Client: Which surface does my nanobody cover on its target, the DUF3224 domain-containing protein from Youhaiella tibetensis?

Target: MRQVFLSIGRFQIPDHQPEMLDERFQVLAGRQPQELEVLEAFGPMQQAARGIVLLVDDDAFERLSQIYNSPRRTRARLVTSIKEAIMNKAKGTILHNNWDEKPYHEAPPQKSTKASIDVVFKGDLAADAKTDFLMQYPNDSLCHYSGYLLVDGTLAGRKGTFMIYEVGTWENGVASSSWEIVKGSGTGELAGISGKGSYAAEHDKTVHYEIDYTLP

Starting nanobody: QVQLVETGGGSVQAGDSLTLSCAASERISRFHIMGWYRQVPGKEREPVAALFAILNGINYADSVEGRFTISRDNAKNTMYLRMSSLKPEDTAVYYCAATKTPGDINDLDYWGQGTQVTVSS

Predicted complex (target, then binder):
């Protein structure tokens, strides 16, 4: 566990201890409340005489040091960059198997269906999911869909289950989906998981996903 | 108007592989569902494997999963069924079928003439 000393635009070690490489002490002087809320997701924060000390792991330390040593940022850009740095990232591929789709309303060219699908995740998320989508086709070339994935497996070595809410659009053979992890849905080693994700699917190409998530 | 033509059927031994092809008279990217179905004499036609346009969805019958692979080549306007580890129970007439509308895998609009696959013990 490393401590990050953050000031506006700079990653710093306490100035009175140039030979001390004890990275457990970091001071966050002059930070705005919204920046402190985002930083609180990295780990425990402790008030000190010259600001706030944040405890982080090695990955978060590297990400925050890159952000704070980067040239020129507004405070809004800094908050956004910090949020991106503290999220764990997962990526991999998806297969949609056992597609079972049934119409429940037809008014041509419009059609509404329910699709029950088995999803296989590979990569950083190694899991199976069962999903039920409501599919709304204003015409045969356009679909708006939404549903929940009941995910069961392993995320970056952590076993458990969680739920994803998916909303997406398929138009002329190209799909685009947005994911939100349902807060409170995590079990096992994934208890407390939250986050967002997405994928894009082109005709006959491997489907790649990305998930940005946090764990308590 | 849509024409589907199957080729590649024949007689093989149990354990062999065989690849069926389905050539379409229209661009196969226009089909919402395209797949392979089979019929044993005296039985109803059953789905074997299907591709969905949305999300690259794919479906296999339980009896063929792990042994059969459905694929397509849009440039050649052709769908394939690679059948491996064939069993005598796979003996049937195999049909290519497709539809342009979303819906049930069992309700397809266009059908080929069928090709015989015979698997001997």
């Amino acid at each position: 566990m490393r401590q990050v000393f953050l000031s506006i635009g700079r990653f710093q070690i306490p100035d009175h201890q140039p030979e001390m490489l004890d990275e457990r002490f970091q001071v966050l002087a002059g930070r705005q409340p919204q920046e402190l809320e985002v930083l609180e997701a990295f780990g425990p924060m402790q008030q000190a005489a010259r600001g706030i000390v944040l405890l982080v792991d090695d990955d978060a330390f590297e990400r925050l040091s890159q952000i704070y040593n980067s040239p020129r940022r507004t405070r809004a850009r800094l908050v956004t960059s910090i949020k991106e740095a503290i999220m764990n990232k997962a990526k991999g591929t998806i297969l949609h198997n056992n597609w079972d789709e049934k119409p429940y309303h037809e008014a041509p060219p419009q059609k509404s269906t329910k699709a029950s699908i088995d999803v296989v995740f590979k990569g950083d998320l190694a899991a199976d999911a069962k999903t039920d989508f409501l599919m709304q086709y204003p015409n045969d070339s356009l679909c708006h869909y939404s549903g929940y994935l009941l995910v069961d497996g392993t995320l970056a070595g952590r076993k458990g289950t969680f739920m994803i809410y998916e909303v997406g659009t398929w138009e002329n053979g190209v799909a685009s989906s947005s994911w939100e992890i349902v807060k409170g849905s995590g079990t096992g080693e994934l208890a407390g998981i939250s986050g967002k994700g997405s994928y894009a699917a082109e005709h006959d190409k491997t489907v790649h996903y990305e998930i940005d998530y946090t764990l308590p | 108007q849509v024409q589907l033509v199957e080729t590649g059927g024949g007689s093989v031994q149990a354990g062999d592989s065989l690849t069926l092809s389905c050539a379409a008279s229209e661009r196969i990217s226009r089909f919402h569902i395209m797949g392979w179905y089979r019929q044993v004499p005296g039985k109803e036609r059953e789905p074997v494997a299907a591709l969905f346009a949305i999300l690259n969805g794919i479906n296999y019958a339980d009896s063929v999963e792990g042994r059969f692979t459905i694929s397509r080549d849009n440039a050649k306007n052709t769908m394939y069924l690679r059948m491996s580890s064939l069993k005598p129970e796979d003996t049937a007439v195999y049909y290519c079928a497709a539809t342009k509308t979303p819906g049930d895998i069992n309700d397809l609009d266009y059908w080929g003439q069928g090709t015989q696959v015979t698997v001997s013990s």

Consultant: It covers strands rich in aromatic side chains, along with neighbouring loops that carry charged ones. All structures and binding effects here are computed rather than measured, and may be mistaken. Numbering is sequential along each chain, with no antibody scheme, and each variant is compared with the baseline, the best design so far.

Client: In the binder's CDR2, L55 rests against target H96, W99, Y145 and Y199. Is L55I predicted to weaken binding?

Consultant: Yes, greatly. No reliable pose emerges, so contacts cannot explain it. Isoleucine branches closer to the backbone and may fit poorly among these rings.

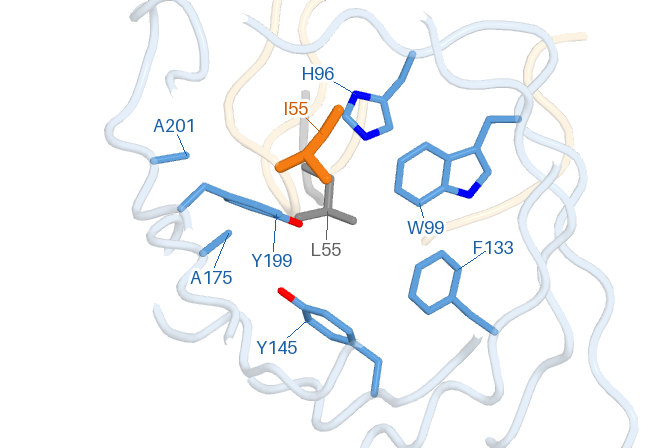
L55I near target H96, W99, Y145 and Y199, with the old side chain gray, the new one orange and target residues blue. Only one of the repeated predictions is pictured each time, with dashes for its possible hydrogen bonds; only those that persist from model to model count as bonds in the text.

Client: Binder A53 touches target W170, while binder I54 contacts W99, M135, C143, Y145 and W170. With A53N and I54F, is modelled binding less or more avid?

Consultant: More avid in the prediction, so both swaps enter the baseline. N53 hydrogen-bonds to target H203, and F54 keeps isoleucine's partners. Its larger ring may fill that hydrophobic pocket better, though neither swap can be credited alone.

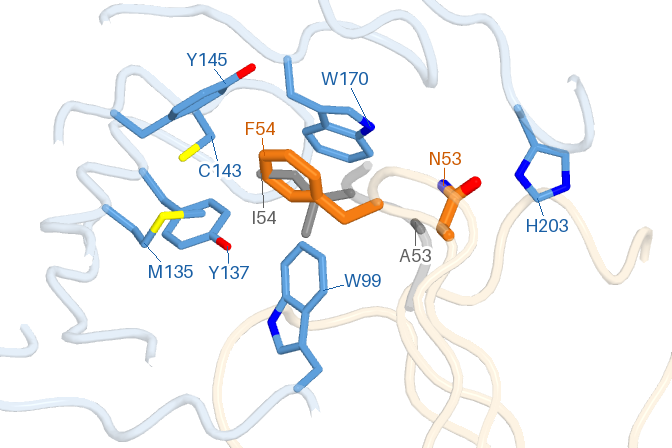
A53N and I54F with target W99, Y145, W170 and H203.

Client: Binder F52 lies against target W99, and binder N59 touches N98 and W99, hydrogen-bonding to their backbones. Would F52I with N59Q be worth keeping?

Consultant: No, predicted binding declines sharply. I52 still touches target W99, while Q59 keeps the bond to W99 but loses the one to N98. The longer amide may suit this backbone less well.

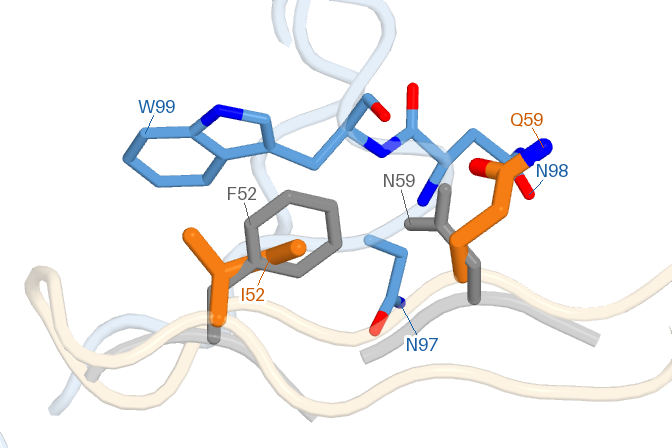
F52I and N59Q beside target N97, N98 and W99.

Client: Is F52I alone, at that contact with target W99, expected to make a weaker binder?

Consultant: Not weaker, just about equivalent in the prediction. I52 retains the contact, so the ring seems dispensable. That points to N59Q, alone or in combination, as the previous variant's problem.

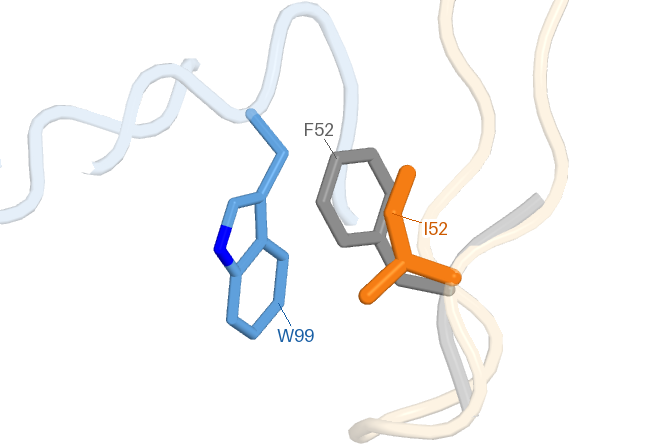
F52I beside target W99.

Client: N59Y replaces the asparagine bonded to target N98 and W99. Is computed binding less or more avid?

Consultant: Less avid, as modelled. Y59 makes no lasting contact with the target, probably because a bulky ring cannot reproduce the short amide's bonding geometry.

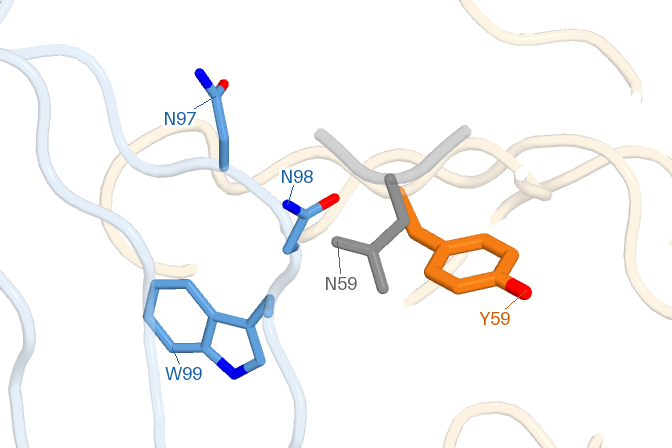
N59Y with target N97, N98 and W99.

Client: In CDR3, the baseline's D104 leans on target P103. Would D104G be worth adopting?

Consultant: Not especially; predicted binding barely changes. G104 only grazes target E101, suggesting that the aspartate side chain adds little.

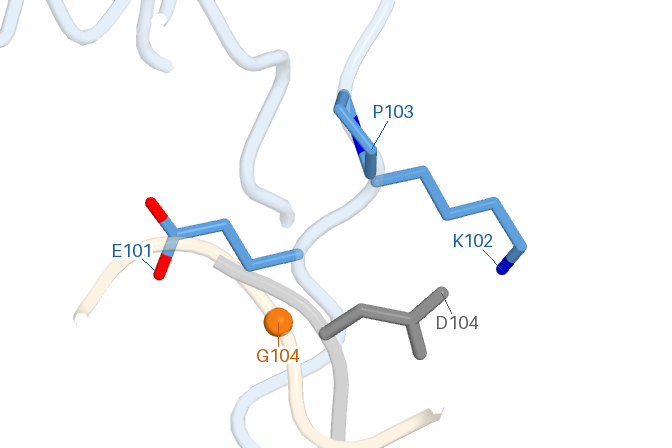
D104G near target E101, K102 and P103.

Client: Binder P102 sits against target Y137 and D140, and its backbone bonds to K111. Does P102R weaken modelled binding?

Consultant: Yes, the prediction is far weaker. There is no dependable pose to inspect, but a long, positive side chain may be hard to accommodate near target K111.

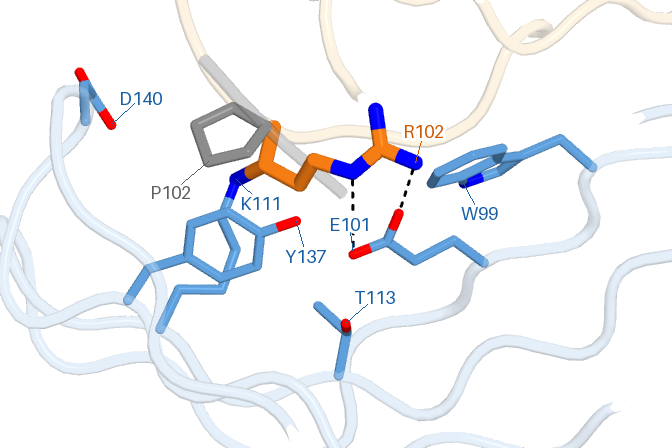
P102R with target K111, Y137 and D140.

Client: Binder I58 pairs backbone to backbone with target H96 and N98. Should I58S bind less or more avidly?

Consultant: About equally, by prediction. S58 keeps both bonds and adds one to target W99. Because the main chain does this work, the side chain probably matters little.

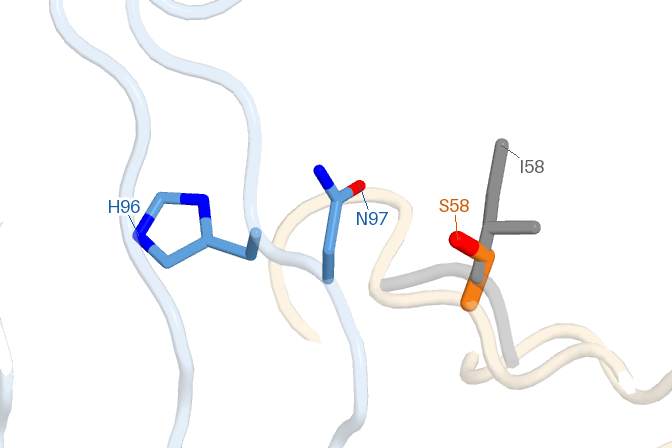
I58S alongside target H96 and N97.

Client: The baseline's L55 touches target H96, W99, A175, Y199 and V207, and its N59 bonds to N98 and W99. Is L55I with N59L worth keeping?

Consultant: No, expected binding falls steeply, and no trustworthy pose remains. L55I does similar damage in the starting design, so the share due to N59L is unclear.

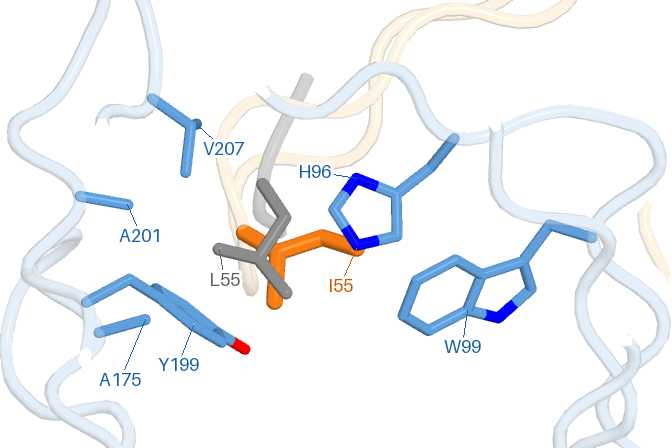
L55I among target H96, W99, Y199 and V207.

Client: S29N changes a CDR1 contact with target H203, and N59I removes the amide bonded to target N98 and W99. Is the pair predicted to bind more weakly?

Consultant: Yes, much more weakly. N29 still meets target H203, while I59 touches N98 but makes neither hydrogen bond. Losing those bonds is the likelier cause, although the swaps are not separated.

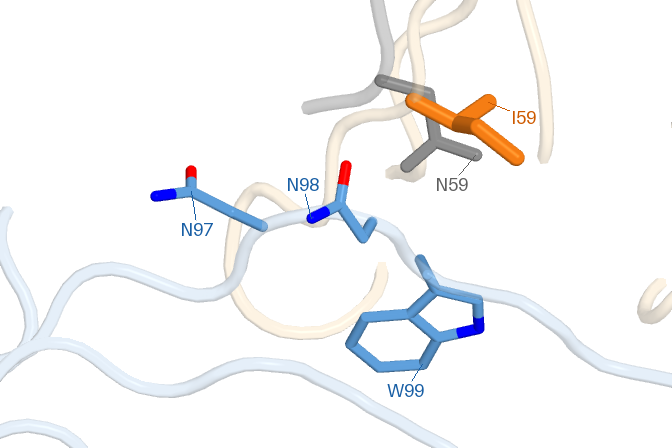
N59I next to target N97, N98 and W99.

Client: P102V replaces the proline that meets target K111, Y137 and D140. Is modelled binding less or more avid?

Consultant: It comes out about equally avid. V102 preserves those contacts, adds a backbone bond to target D140 and reaches W170. A compact, nonpolar residue seems sufficient here.

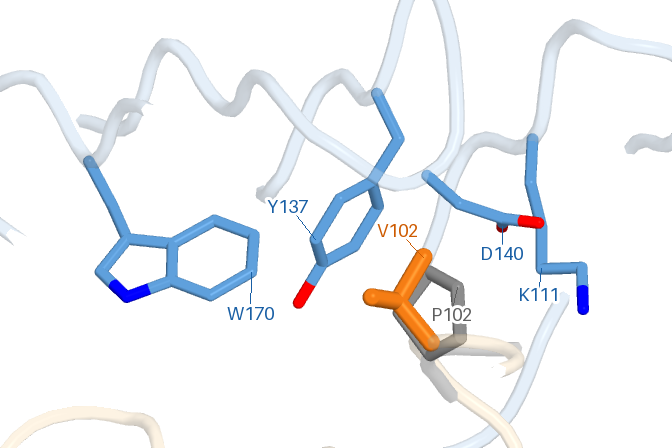
P102V with target K111, Y137, D140 and W170.

Client: Binder N56 bonds to the backbone of target D204 and K205, as binder N59 does to N98 and W99. Would N56D with N59S be worth adopting?

Consultant: No, predicted binding declines. D56 loses the bond to target K205 and puts a negative charge beside D204, while S59 scarcely reaches W99. Repulsion, lost bonds or both could be responsible.

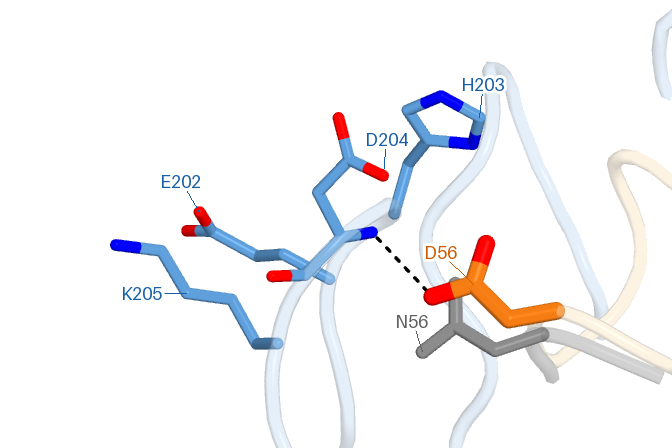
N56D near target E202, H203, D204 and K205.

Client: In CDR1, H32 only brushes target Y137 and W170. Is H32I expected to weaken binding?

Consultant: Yes, it models as a weaker binder. I32 settles against target W170, so the contacts offer no clear explanation.

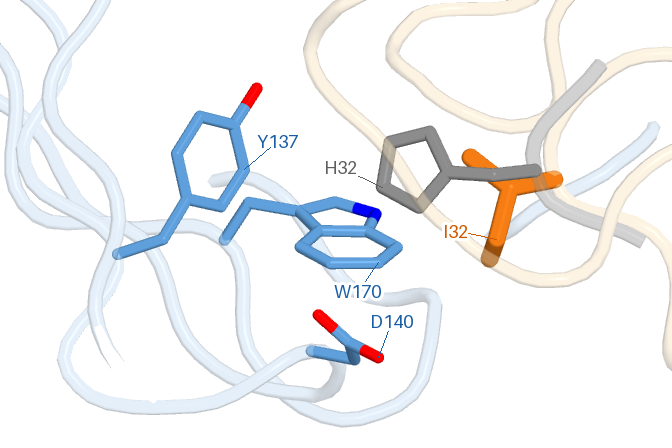
H32I with target Y137, D140 and W170.

Client: D104S changes the aspartate resting on target P103. Is computed binding less or more avid?

Consultant: Much the same in the prediction. S104 forms a main-chain bond with target E101. As with glycine, losing the acid appears to cost little.

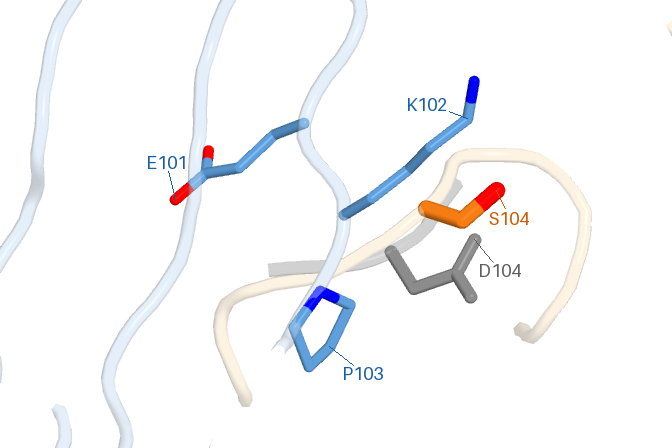
D104S beside target E101, K102 and P103.

Client: Binder F54 occupies the pocket that includes target W99, Y145 and W170, and binder T101 touches target D140. Would F54M with T101V be worth keeping?

Consultant: Not especially; expected binding hardly moves. M54 trades target Y145 for Y137, and V101 still touches D140. Flexible, hydrophobic methionine plausibly stands in for the ring, though the swaps could offset each other.

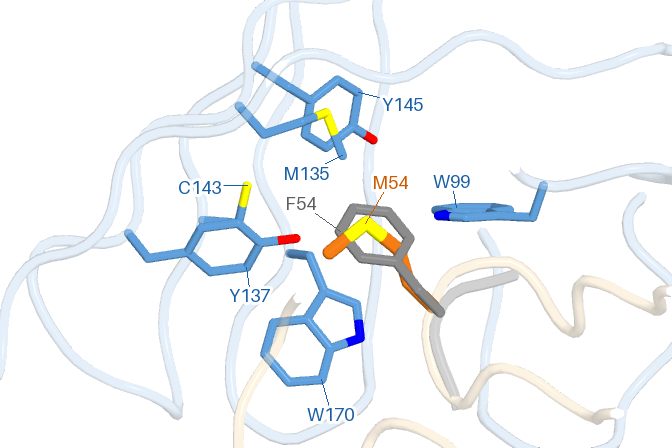
F54M among target W99, M135, Y137, Y145 and W170.

Client: H32L alters the light contact with target Y137 and W170, and N59L replaces the amide bonded to target N98 and W99. Together, do they weaken predicted binding?

Consultant: Yes, severely, and the binder cannot be placed with confidence. Leucine's side chain cannot make asparagine's hydrogen bonds, but both positions are sensitive to single swaps, so either may contribute.

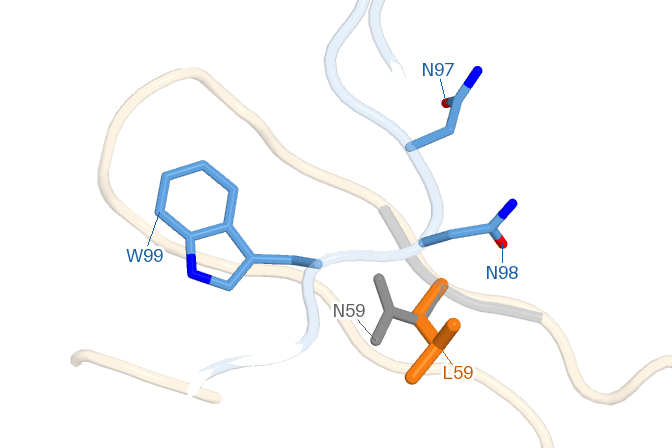
N59L, with the variant laid onto the earlier design's pose, near target N97, N98 and W99.

Client: F52R replaces the binder's ring lying against target W99. Is modelled binding less or more avid?

Consultant: Far more avid by prediction, making this the baseline. R52 still lies against target W99, hydrogen-bonds to its backbone and forms a salt bridge with E101. Arginine's long stem probably preserves the packing that phenylalanine or isoleucine supplies, while its charged tip adds interactions neither can make.

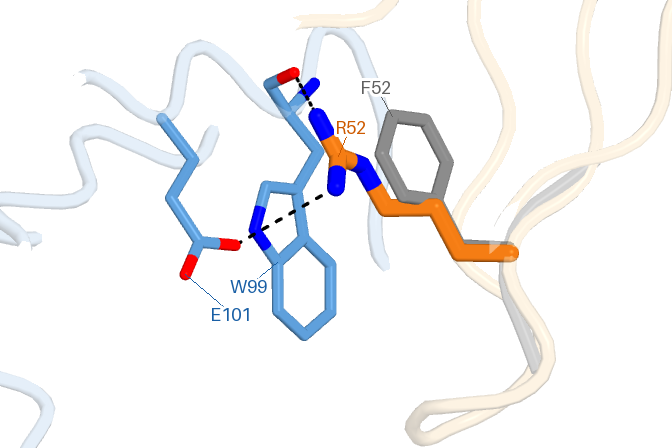
F52R with target W99 and E101.

Client: Which design is best overall?

Consultant: The one carrying A53N, I54F and F52R. It is predicted to bind far better than the start, with a confidently modelled interface.

Final nanobody: QVQLVETGGGSVQAGDSLTLSCAASERISRFHIMGWYRQVPGKEREPVAALRNFLNGINYADSVEGRFTISRDNAKNTMYLRMSSLKPEDTAVYYCAATKTPGDINDLDYWGQGTQVTVSS

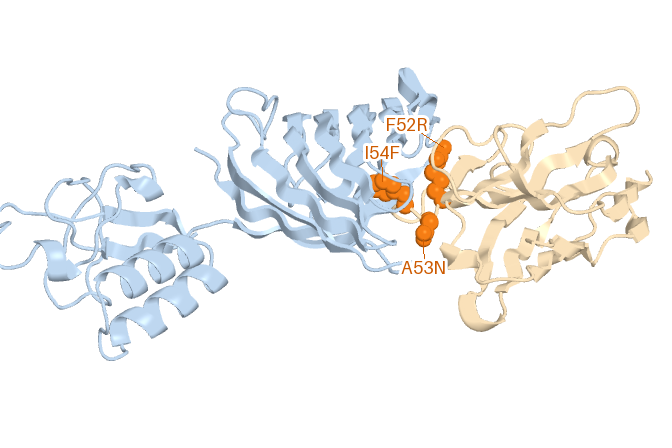
The whole final complex, with the target pale blue, the binder pale orange and the side chains changed by F52R, A53N and I54F as orange spheres.

Client: What does this target want from a binder?

Consultant: The predictions favor an interface carried by CDR2, with a hydrophobic centre and polar edges. On the binder, that means arginine at 52 to reach target W99 and E101, leucine at 55, and a large hydrophobic residue at 54 for the pocket around target M135 and W170, accompanied by asparagine at 53 facing target H203. They favor keeping asparagine at 59, and probably at 56, to bond with the target's backbone. Outside CDR2, they favor histidine at 32 and compact proline or valine at 102. Binder positions 58 and 104 tolerate the smaller residues tried.

The predictions argue against isoleucine at 55 or 32, arginine at 102 and replacing the binder's N59. Less certainly, they also discourage an acid at 56, beside target D204.